# Substitutions in a minibinder against a bacterial target

The target was a bacterial gamma-butyrobetaine hydroxylase-like N-terminal domain-containing protein.

Target sequence: MKCLMNNNEPKEFNLTDDGLILSFSKDRYLFPYRYLRLQCPCANCVEEMTGRNILNVDSVPDDIFIVDHLVIGNYAYQFLWSNADRCSTTGIYTYEMLKILAENDNAVRKL

Starting minibinder sequence: GPMVFRSEEGGNRYVVAAERNWRDPSYVSLVLFRIENGEVFVRAYNLSLRDDVEALFRRRVREALPKLSERSVERAVREFREFLRALQ

The predicted pose of the binder on its target:
Amino acid sequence: MKCLMNNNEPKEFNLTDDGLILSFSKDRYLFPYRYLRLQCPCANCVEEMTGRNILNVDSVPDDIFIVDHLVIGNYAYQFLWSNADRCSTTGIYTYEMLKILAENDNAVRKL
Amino acid sequence: GPMVFRSEEGGNRYVVAAERNWRDPSYVSLVLFRIENGEVFVRAYNLSLRDDVEALFRRRVREALPKLSERSVERAVREFREFLRALQ
């Protein structure tokens, strides 16, 4: 009955030395780059049948960062990563997923 | 730190990033992006610091980004040269 596609674009988008800053409503959140890379939901990083993360965490550099991004429709960012030895160098993250991570994972720091 | 070069020309966005390879510091990790009409084309290489790494960089940029202007290629090479100096 209801369309669950939300245009919840973050109000702030800021690539800093320490990570990506996004704001949802009035709360600001810092996503560390390596953490965010490890959350990639793409088919190359997550086994579809089990939801198990198949990304080799040892292949993701400690100093990985977002080189650039694209806005996909009205619902997601596509990040371009500085290094991904064994997995895609890009990934699409919906605004809904980013908000869920910010609200539920203490690896994302509320500012 | 890492090198990031950006250019917009001919209706395309180009991004070139380089950093020392995390697993093997005798290499430079190179990622090249062309963004056209919202679609992303990407190439990645590891360049050995034991080779003529500037010449390899120039060659890979031309191969991956064939429509990037010569002025932009040479600008990217200058930034790569500065990046190499900072590794020492």
């Amino acid at each position: 009955m209801k369309c669950l596609m939300n245009n919840n674009e973050p109000k702030e988008f800021n690539l800093t030395d320490d990570g990506l800053i996004l704001s949802f409503s009035k709360d600001r959140y810092l996503f560390p780059y390596r953490y965010l890379r490890l959350q990639c939901p793409c088919a190359n990083c997550v086994e579809e049948m089990t939801g198990r993360n198949i990304l080799n965490v040892d292949s993701v550099p400690d100093d990985i960062f977002i080189v650039d991004h694209l806005v996909i429709g009205n619902y997601a960012y596509q990040f371009l990563w500085s290094n991904a030895d064994r997995c895609s160098t890009t990934g699409i993250y919906t605004y809904e997923m980013l908000k869920i991570l910010a609200e539920n994972d203490n690896a994302v720091r509320k500012l | 730190g890492p090198m990031v070069f950006r250019s917009e020309e001919g209706g395309n966005r180009y991004v070139v990033a380089a950093e020392r390879n995390w697993r093997d510091p005798s290499y430079v990790s190179l990622v090249l992006f062309r963004i056209e009409n919202g679609e992303v084309f990407v190439r990645a290489y590891n360049l050995s610091l034991r080779d003529d790494v500037e010449a390899l960089f120039r060659r890979r940029v031309r191969e991956a980004l064939p429509k990037l202007s010569e002025r932009s290629v040479e600008r990217a090479v200058r930034e790569f040269r500065e990046f190499l100096r900072a590794l020492q």

All structures were computed, and each effect on binding reflects a structure prediction model's assessment of the interface rather than a measurement.

1. R6L, in the binder's first strand, was predicted to impair binding. R6 had formed a salt bridge with target D68 and a hydrogen bond to the backbone of target V67. A leucine side chain can do neither, which probably explains why the variant could not be placed reliably on the target. The starting design remained the incumbent, the best design so far and the basis for the next step.

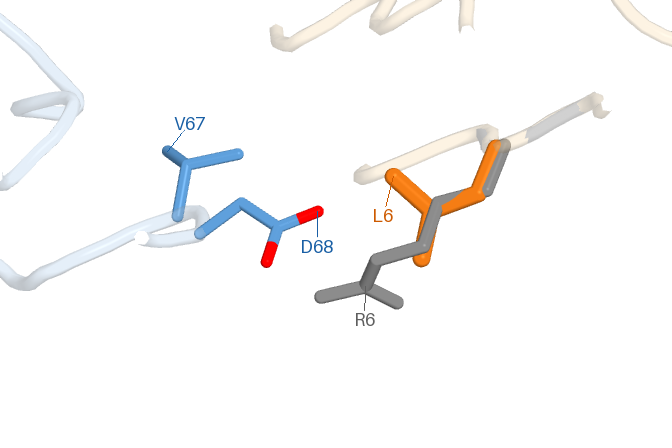
R6L overlaid on the incumbent's pose near target V67 and D68, with the old side chain gray, the new one orange and target residues blue. The close-ups each come from a single predicted structure, whose polar contacts are dashed; only those that persist from model to model count as bonds in the text.

2. With R13Y, in the second strand, the modelled interface deteriorated. Binder R13 had also paired with target D68, and it donated a hydrogen bond to the backbone of target H69. Tyrosine can form hydrogen bonds but has no positive charge to offer the aspartate. No dependable binding position emerged, and the substitution was dropped.

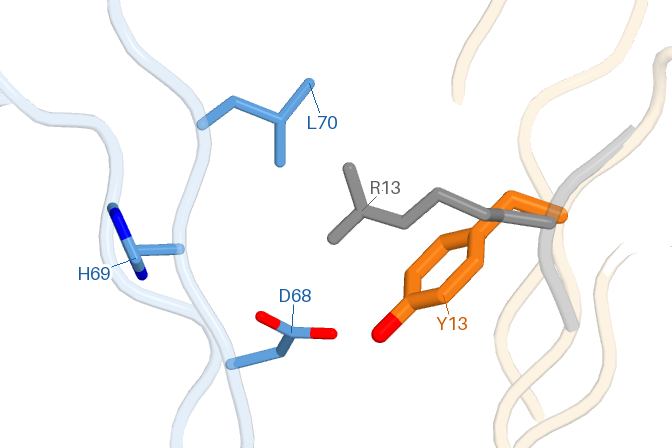
R13Y overlaid on the incumbent's pose near target D68, H69 and L70.

3. P2Y and R6W together were predicted to impair binding. P2, in the binder's N-terminal loop, had rested against target F65, while R6 engaged target V67 and D68. The variant's placement was uncertain, and neither substitution was kept. Losing the arginine may have been enough, as in step 1, but the effect of P2Y could not be separated.

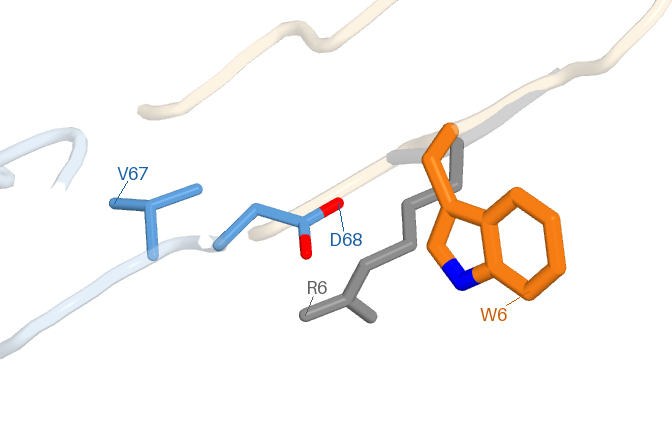
R6W overlaid on the incumbent's pose near target V67 and D68.

4. R13H made the modelled interface deteriorate. Histidine is shorter than arginine and mostly uncharged at neutral pH, so it was probably a poor replacement for the links to target D68 and H69. As with tyrosine, the complex was not modelled convincingly, and R13 stayed.

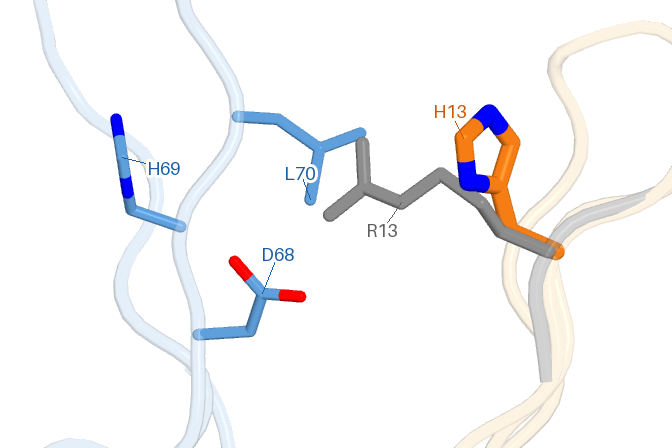
R13H overlaid on the incumbent's pose near target D68, H69 and L70.

5. Combining R6L with E19Y, in the second strand, was predicted to impair binding. Binder E19 had hydrogen-bonded to target S82 while lying near the like-charged target D63. Tyrosine removed that charge, but the variant had no reliable placement and was discarded. Because R6L had been unfavorable alone, this step said little about position 19.

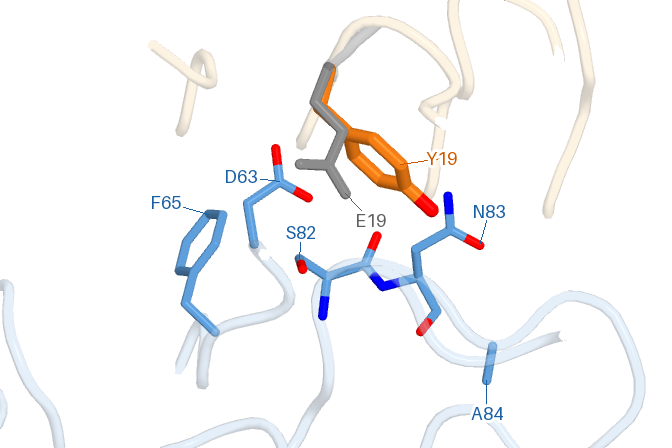
E19Y overlaid on the incumbent's pose near target D63, F65, S82, N83 and A84.

6. The modelled interface deteriorated with R6F, and the binder's position was again uncertain. Phenylalanine, like leucine and tryptophan, cannot form a salt bridge with target D68, which suggested that hydrophobic bulk was no substitute for the charge and hydrogen bonding of R6. The starting design was retained.

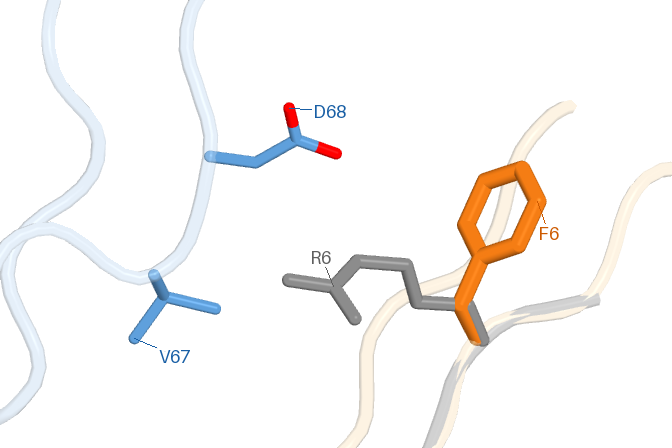
R6F overlaid on the incumbent's pose near target V67 and D68.

7. R43E, in the fourth strand, was predicted to improve binding. Neither the arginine nor the glutamate touched the target consistently, so the contacts did not explain the gain. The charge reversal may have acted indirectly, through the binder's own fold or surface charge. This variant became the incumbent.

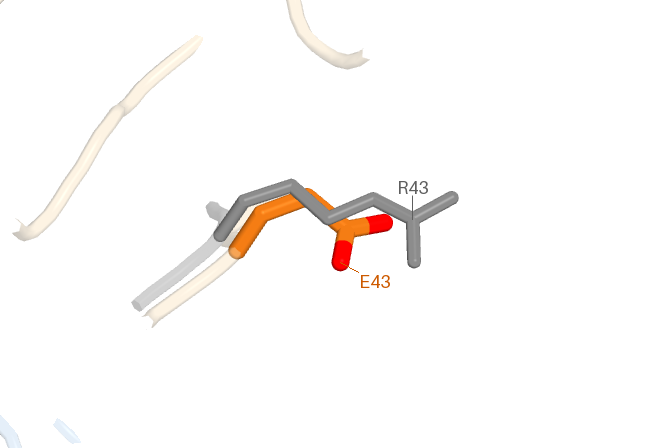
R43E, with no target residue near enough to be drawn.

8. P66A, in a binder loop, was predicted to impair binding. Position 66 had no persistent contact with the target before or after the substitution. Proline restricts the backbone and may have helped to shape the loop, although the contacts offered no evidence for this. P66 was kept.

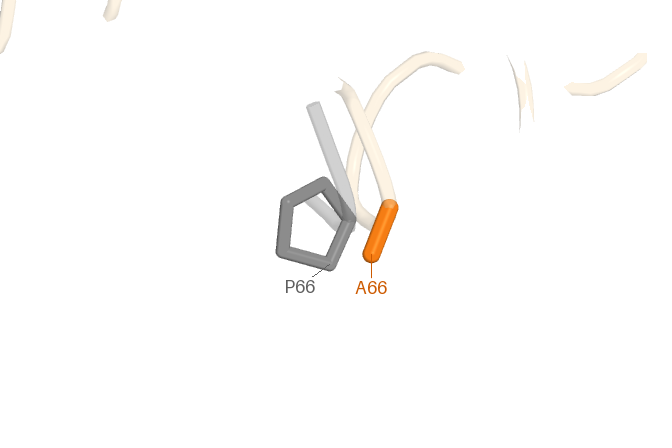
P66A, with no target residue near enough to be drawn.

9. With A17W, in the second strand, the modelled interface deteriorated sharply. The methyl group of binder A17 had sat against target V67, whereas the tryptophan variant could not be positioned with confidence. The indole ring was probably too large for the space between the two proteins. The incumbent was unchanged.

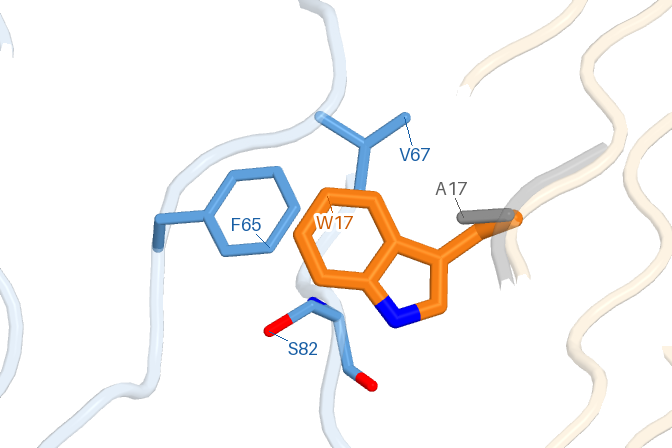
A17W overlaid on the incumbent's pose near target F65, V67 and S82.

10. V31D, in the third strand, improved the modelled interface. The valine had only grazed target residues W81 to A84. The aspartate lay against target N83 and A84 and hydrogen-bonded to their backbone, an interaction well suited to a carboxylate. Binder E19 also gained a hydrogen bond to target N83, and binder A44 met target D85. These gains apparently outweighed any repulsion between the new aspartate and D85. V31D was carried forward with R43E.

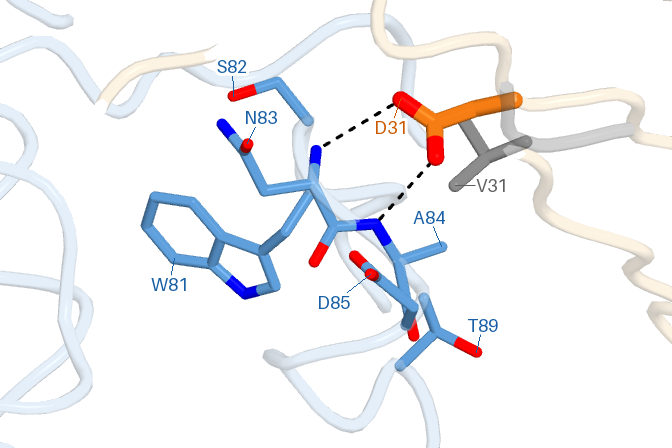
V31D beside target W81, S82, N83, A84, D85 and T89.

11. F33P and I35V, both in the third strand, were predicted to impair binding severely. Binder F33 had covered target V67 and L80, and binder I35 had touched target L70. No trustworthy complex was obtained for the variant, which was rejected. Proline removes the aromatic ring and tends to disrupt strands, while valine has less reach than isoleucine; either could have disturbed this hydrophobic patch.

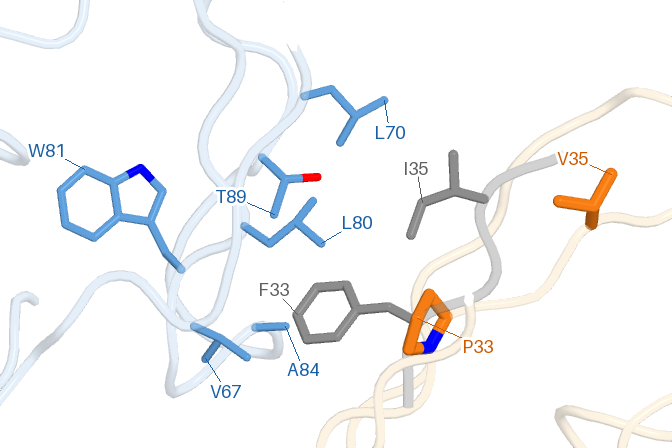
F33P and I35V overlaid on the incumbent's pose near target V67, L70, L80 and T89.

12. R13A caused the modelled interface to deteriorate greatly. Alanine lost both the salt bridge to target D68 and the hydrogen bond to the backbone of target H69, and formed no lasting contact of its own. Elsewhere, binder F33 and V42 reached target A84 and T89, respectively, while binder A44 left target A84 and D85. Together with steps 2 and 4, this pointed to a need for arginine's length and charge, since small and ring-bearing replacements all fared poorly. R13 was retained.

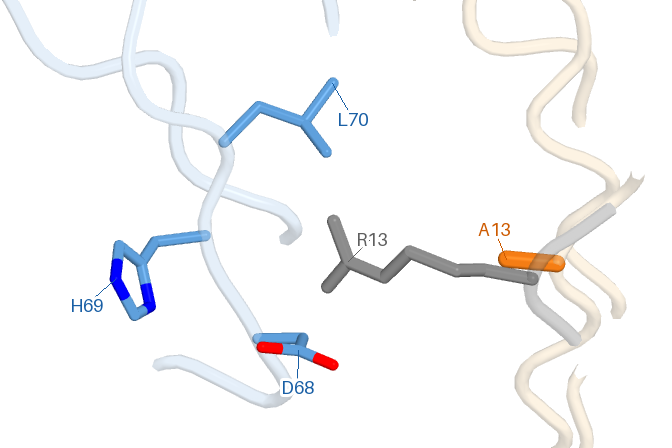
R13A beside target D68, H69 and L70.

13. The pair W22Y and D31S was predicted to impair binding. In a binder loop, W22 had spanned target V60 and P61, but tyrosine touched only P61. Serine at position 31 kept the backbone hydrogen bond to target A84 but lost the one to N83, along with the close packing, although binder E19 gained a bond to the N83 backbone. Both substitutions thinned their local contacts, so neither could be blamed alone, and neither was adopted.

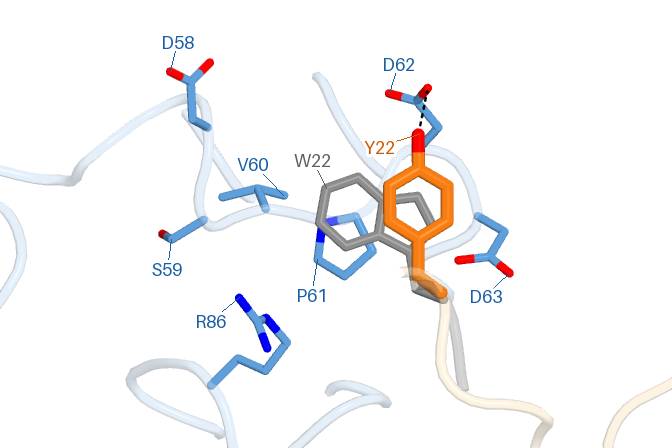
W22Y beside target D58 to D63 and R86.

14. N46D, in the fourth strand, left the modelled interface about as favorable as before. Binder N46 had hydrogen-bonded to target D85, whereas the aspartate, bearing the same charge as D85, made no sustained contact. Binder F33 picked up a contact with target A84. The lost bond seemed either minor or offset, and the incumbent stood.

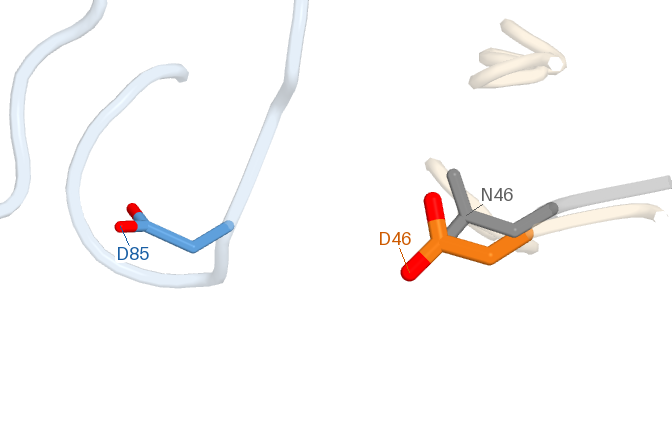
N46D beside target D85.

15. With D31V and V61L, the modelled interface deteriorated. The restored valine still touched target A84 but could not hydrogen-bond to the backbone there or at N83. The bond from binder E19 to target N83 and the contact of binder A44 with target D85 also disappeared. Position 61, in the first helix, had no regular target contact with either side chain. Reversal of step 10 was the likelier cause, though V61L was not tested alone. Both were dropped.

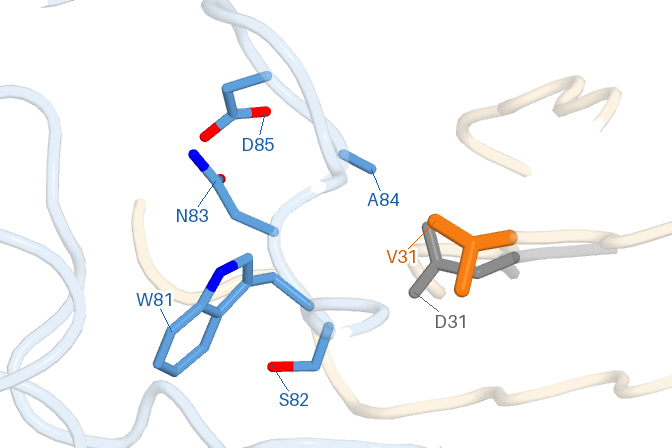
D31V beside target W81, S82, N83, A84 and D85.

16. R23M, in a binder loop, had little predicted effect on binding. R23 had hydrogen-bonded to the backbone of target D58 but also lay near the positive target R86. Methionine only brushed R86, and binder W22 lost contact with target V60. Relief of repulsion may have balanced the lost interactions. The substitution was not carried forward.

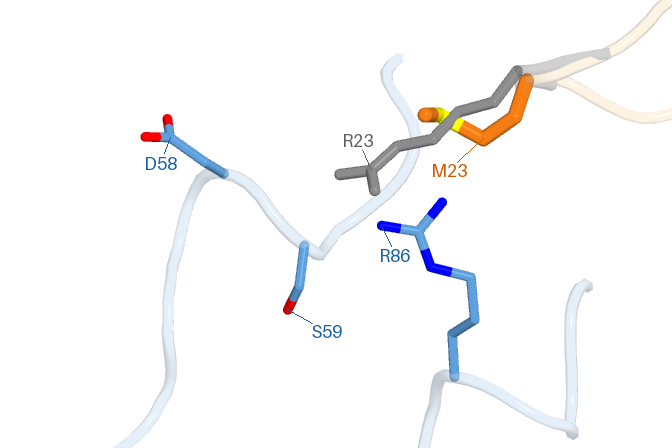
R23M beside target D58, S59 and R86.

17. E19Q and R59E together were predicted to improve binding. Binder E19 had placed a negative charge near target D63. Neutral glutamine kept the hydrogen bond to target N83, added bonds to the side chain and backbone of D63, and lay against target F65. Binder V42 gained contact with target T89, while binder D31 lost its packing against target A84, and binder A44 its packing against A84 and D85. Position 59, in the first helix, had no consistent target contact either way. Exchanging a repulsive charge for a hydrogen-bond donor was a plausible explanation, but neither substitution was isolated. Both entered the incumbent.

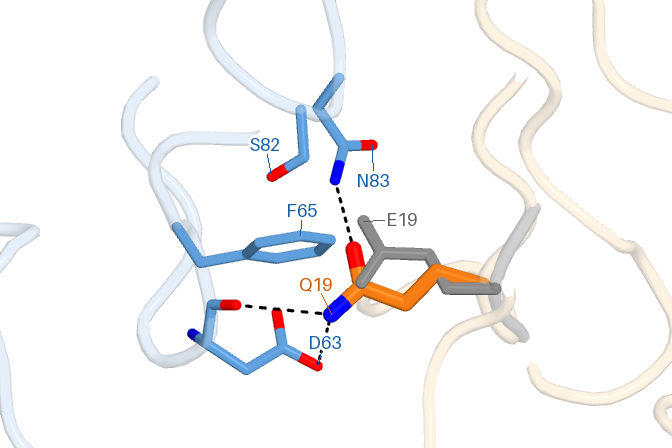
E19Q beside target D63, F65, S82 and N83.

18. The modelled interface deteriorated markedly with A17F. Phenylalanine reached target F65 and S82 as well as V67, and binder D31 regained its packing against target A84. However, binder V4 and Q19 both lost contact with F65, and Q19 lost its bond to the backbone of target D63. The ring appeared to make its contacts at its neighbors' expense, consistent with the crowding inferred in step 9. A17 stayed.

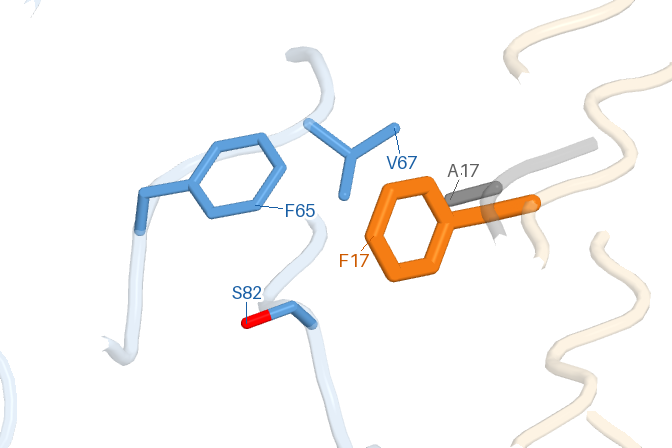
A17F beside target F65, V67 and S82.

19. V4M with R6F, both in the first strand, was predicted to impair binding. Methionine preserved the valine's contacts with target F65 and V67. Phenylalanine leaned against target D68, but without arginine's salt bridge or its hydrogen bond to the V67 backbone. Binder Q19 also lost its bond to the backbone of target D63, and binder F33 left V67. Step 6 made R6F the likelier cause, although a contribution from V4M could not be excluded. Neither was kept.

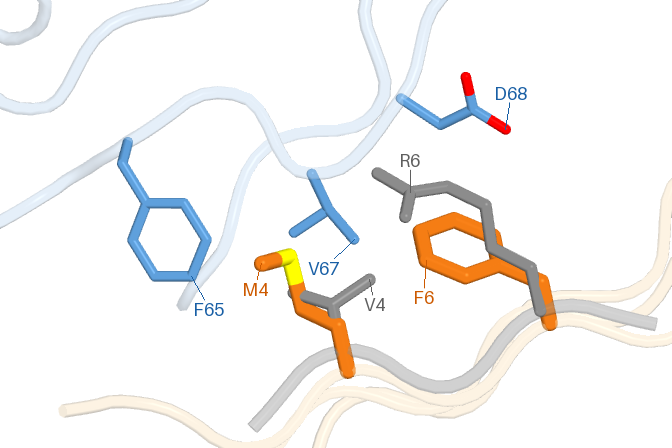
V4M and R6F beside target F65, V67 and D68.

The best design overall was the incumbent from step 17, carrying E19Q, V31D, R43E and R59E. Its interface was modelled with confidence and was predicted to be far better than that of the starting design.

Final sequence: GPMVFRSEEGGNRYVVAAQRNWRDPSYVSLDLFRIENGEVFVEAYNLSLRDDVEALFRERVREALPKLSERSVERAVREFREFLRALQ

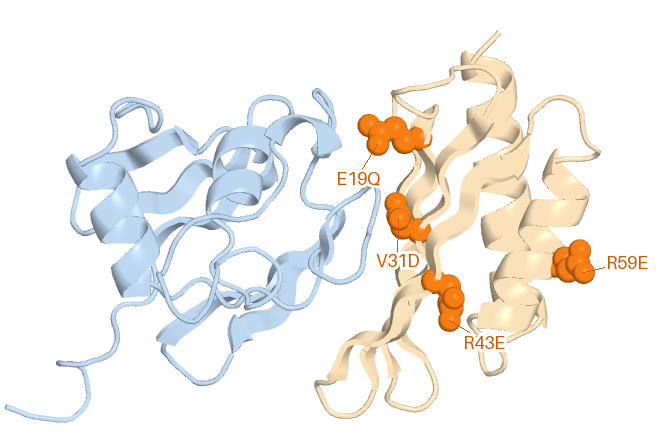
The final complex, with the target pale blue, the binder pale orange and side chains that differ from the start as orange spheres.

The predictions favored a binder whose strands presented a hydrophobic face bordered by well-matched polar groups. Binder P2, V4 and A17 covered the patch formed by target F65 and V67, while F33, I35, V40 and V42 between them covered target V67, L70, L80 and T89. W22 extended the interface to target S59, V60 and P61. Of these binder positions, only 17 was varied alone, and it favored a small side chain.

Among the polar positions, the predictions favored arginines at binder positions 6 and 13, which shared target D68 and bonded to the backbone on either side of it. They also favored aspartate at 31, accepting hydrogen bonds from the backbone of target N83 and A84. A neutral amide at 19, facing target D63, was supported only jointly with glutamate at 59, and glutamate at 43 helped without an evident contact.

The changes to avoid, by the same predictions, were uncharged replacements for R6 or R13, aromatic bulk at position 17 and alanine in place of P66. Proline at 33 with a shorter residue at 35, and smaller side chains at both 22 and 31, were disfavored as pairs.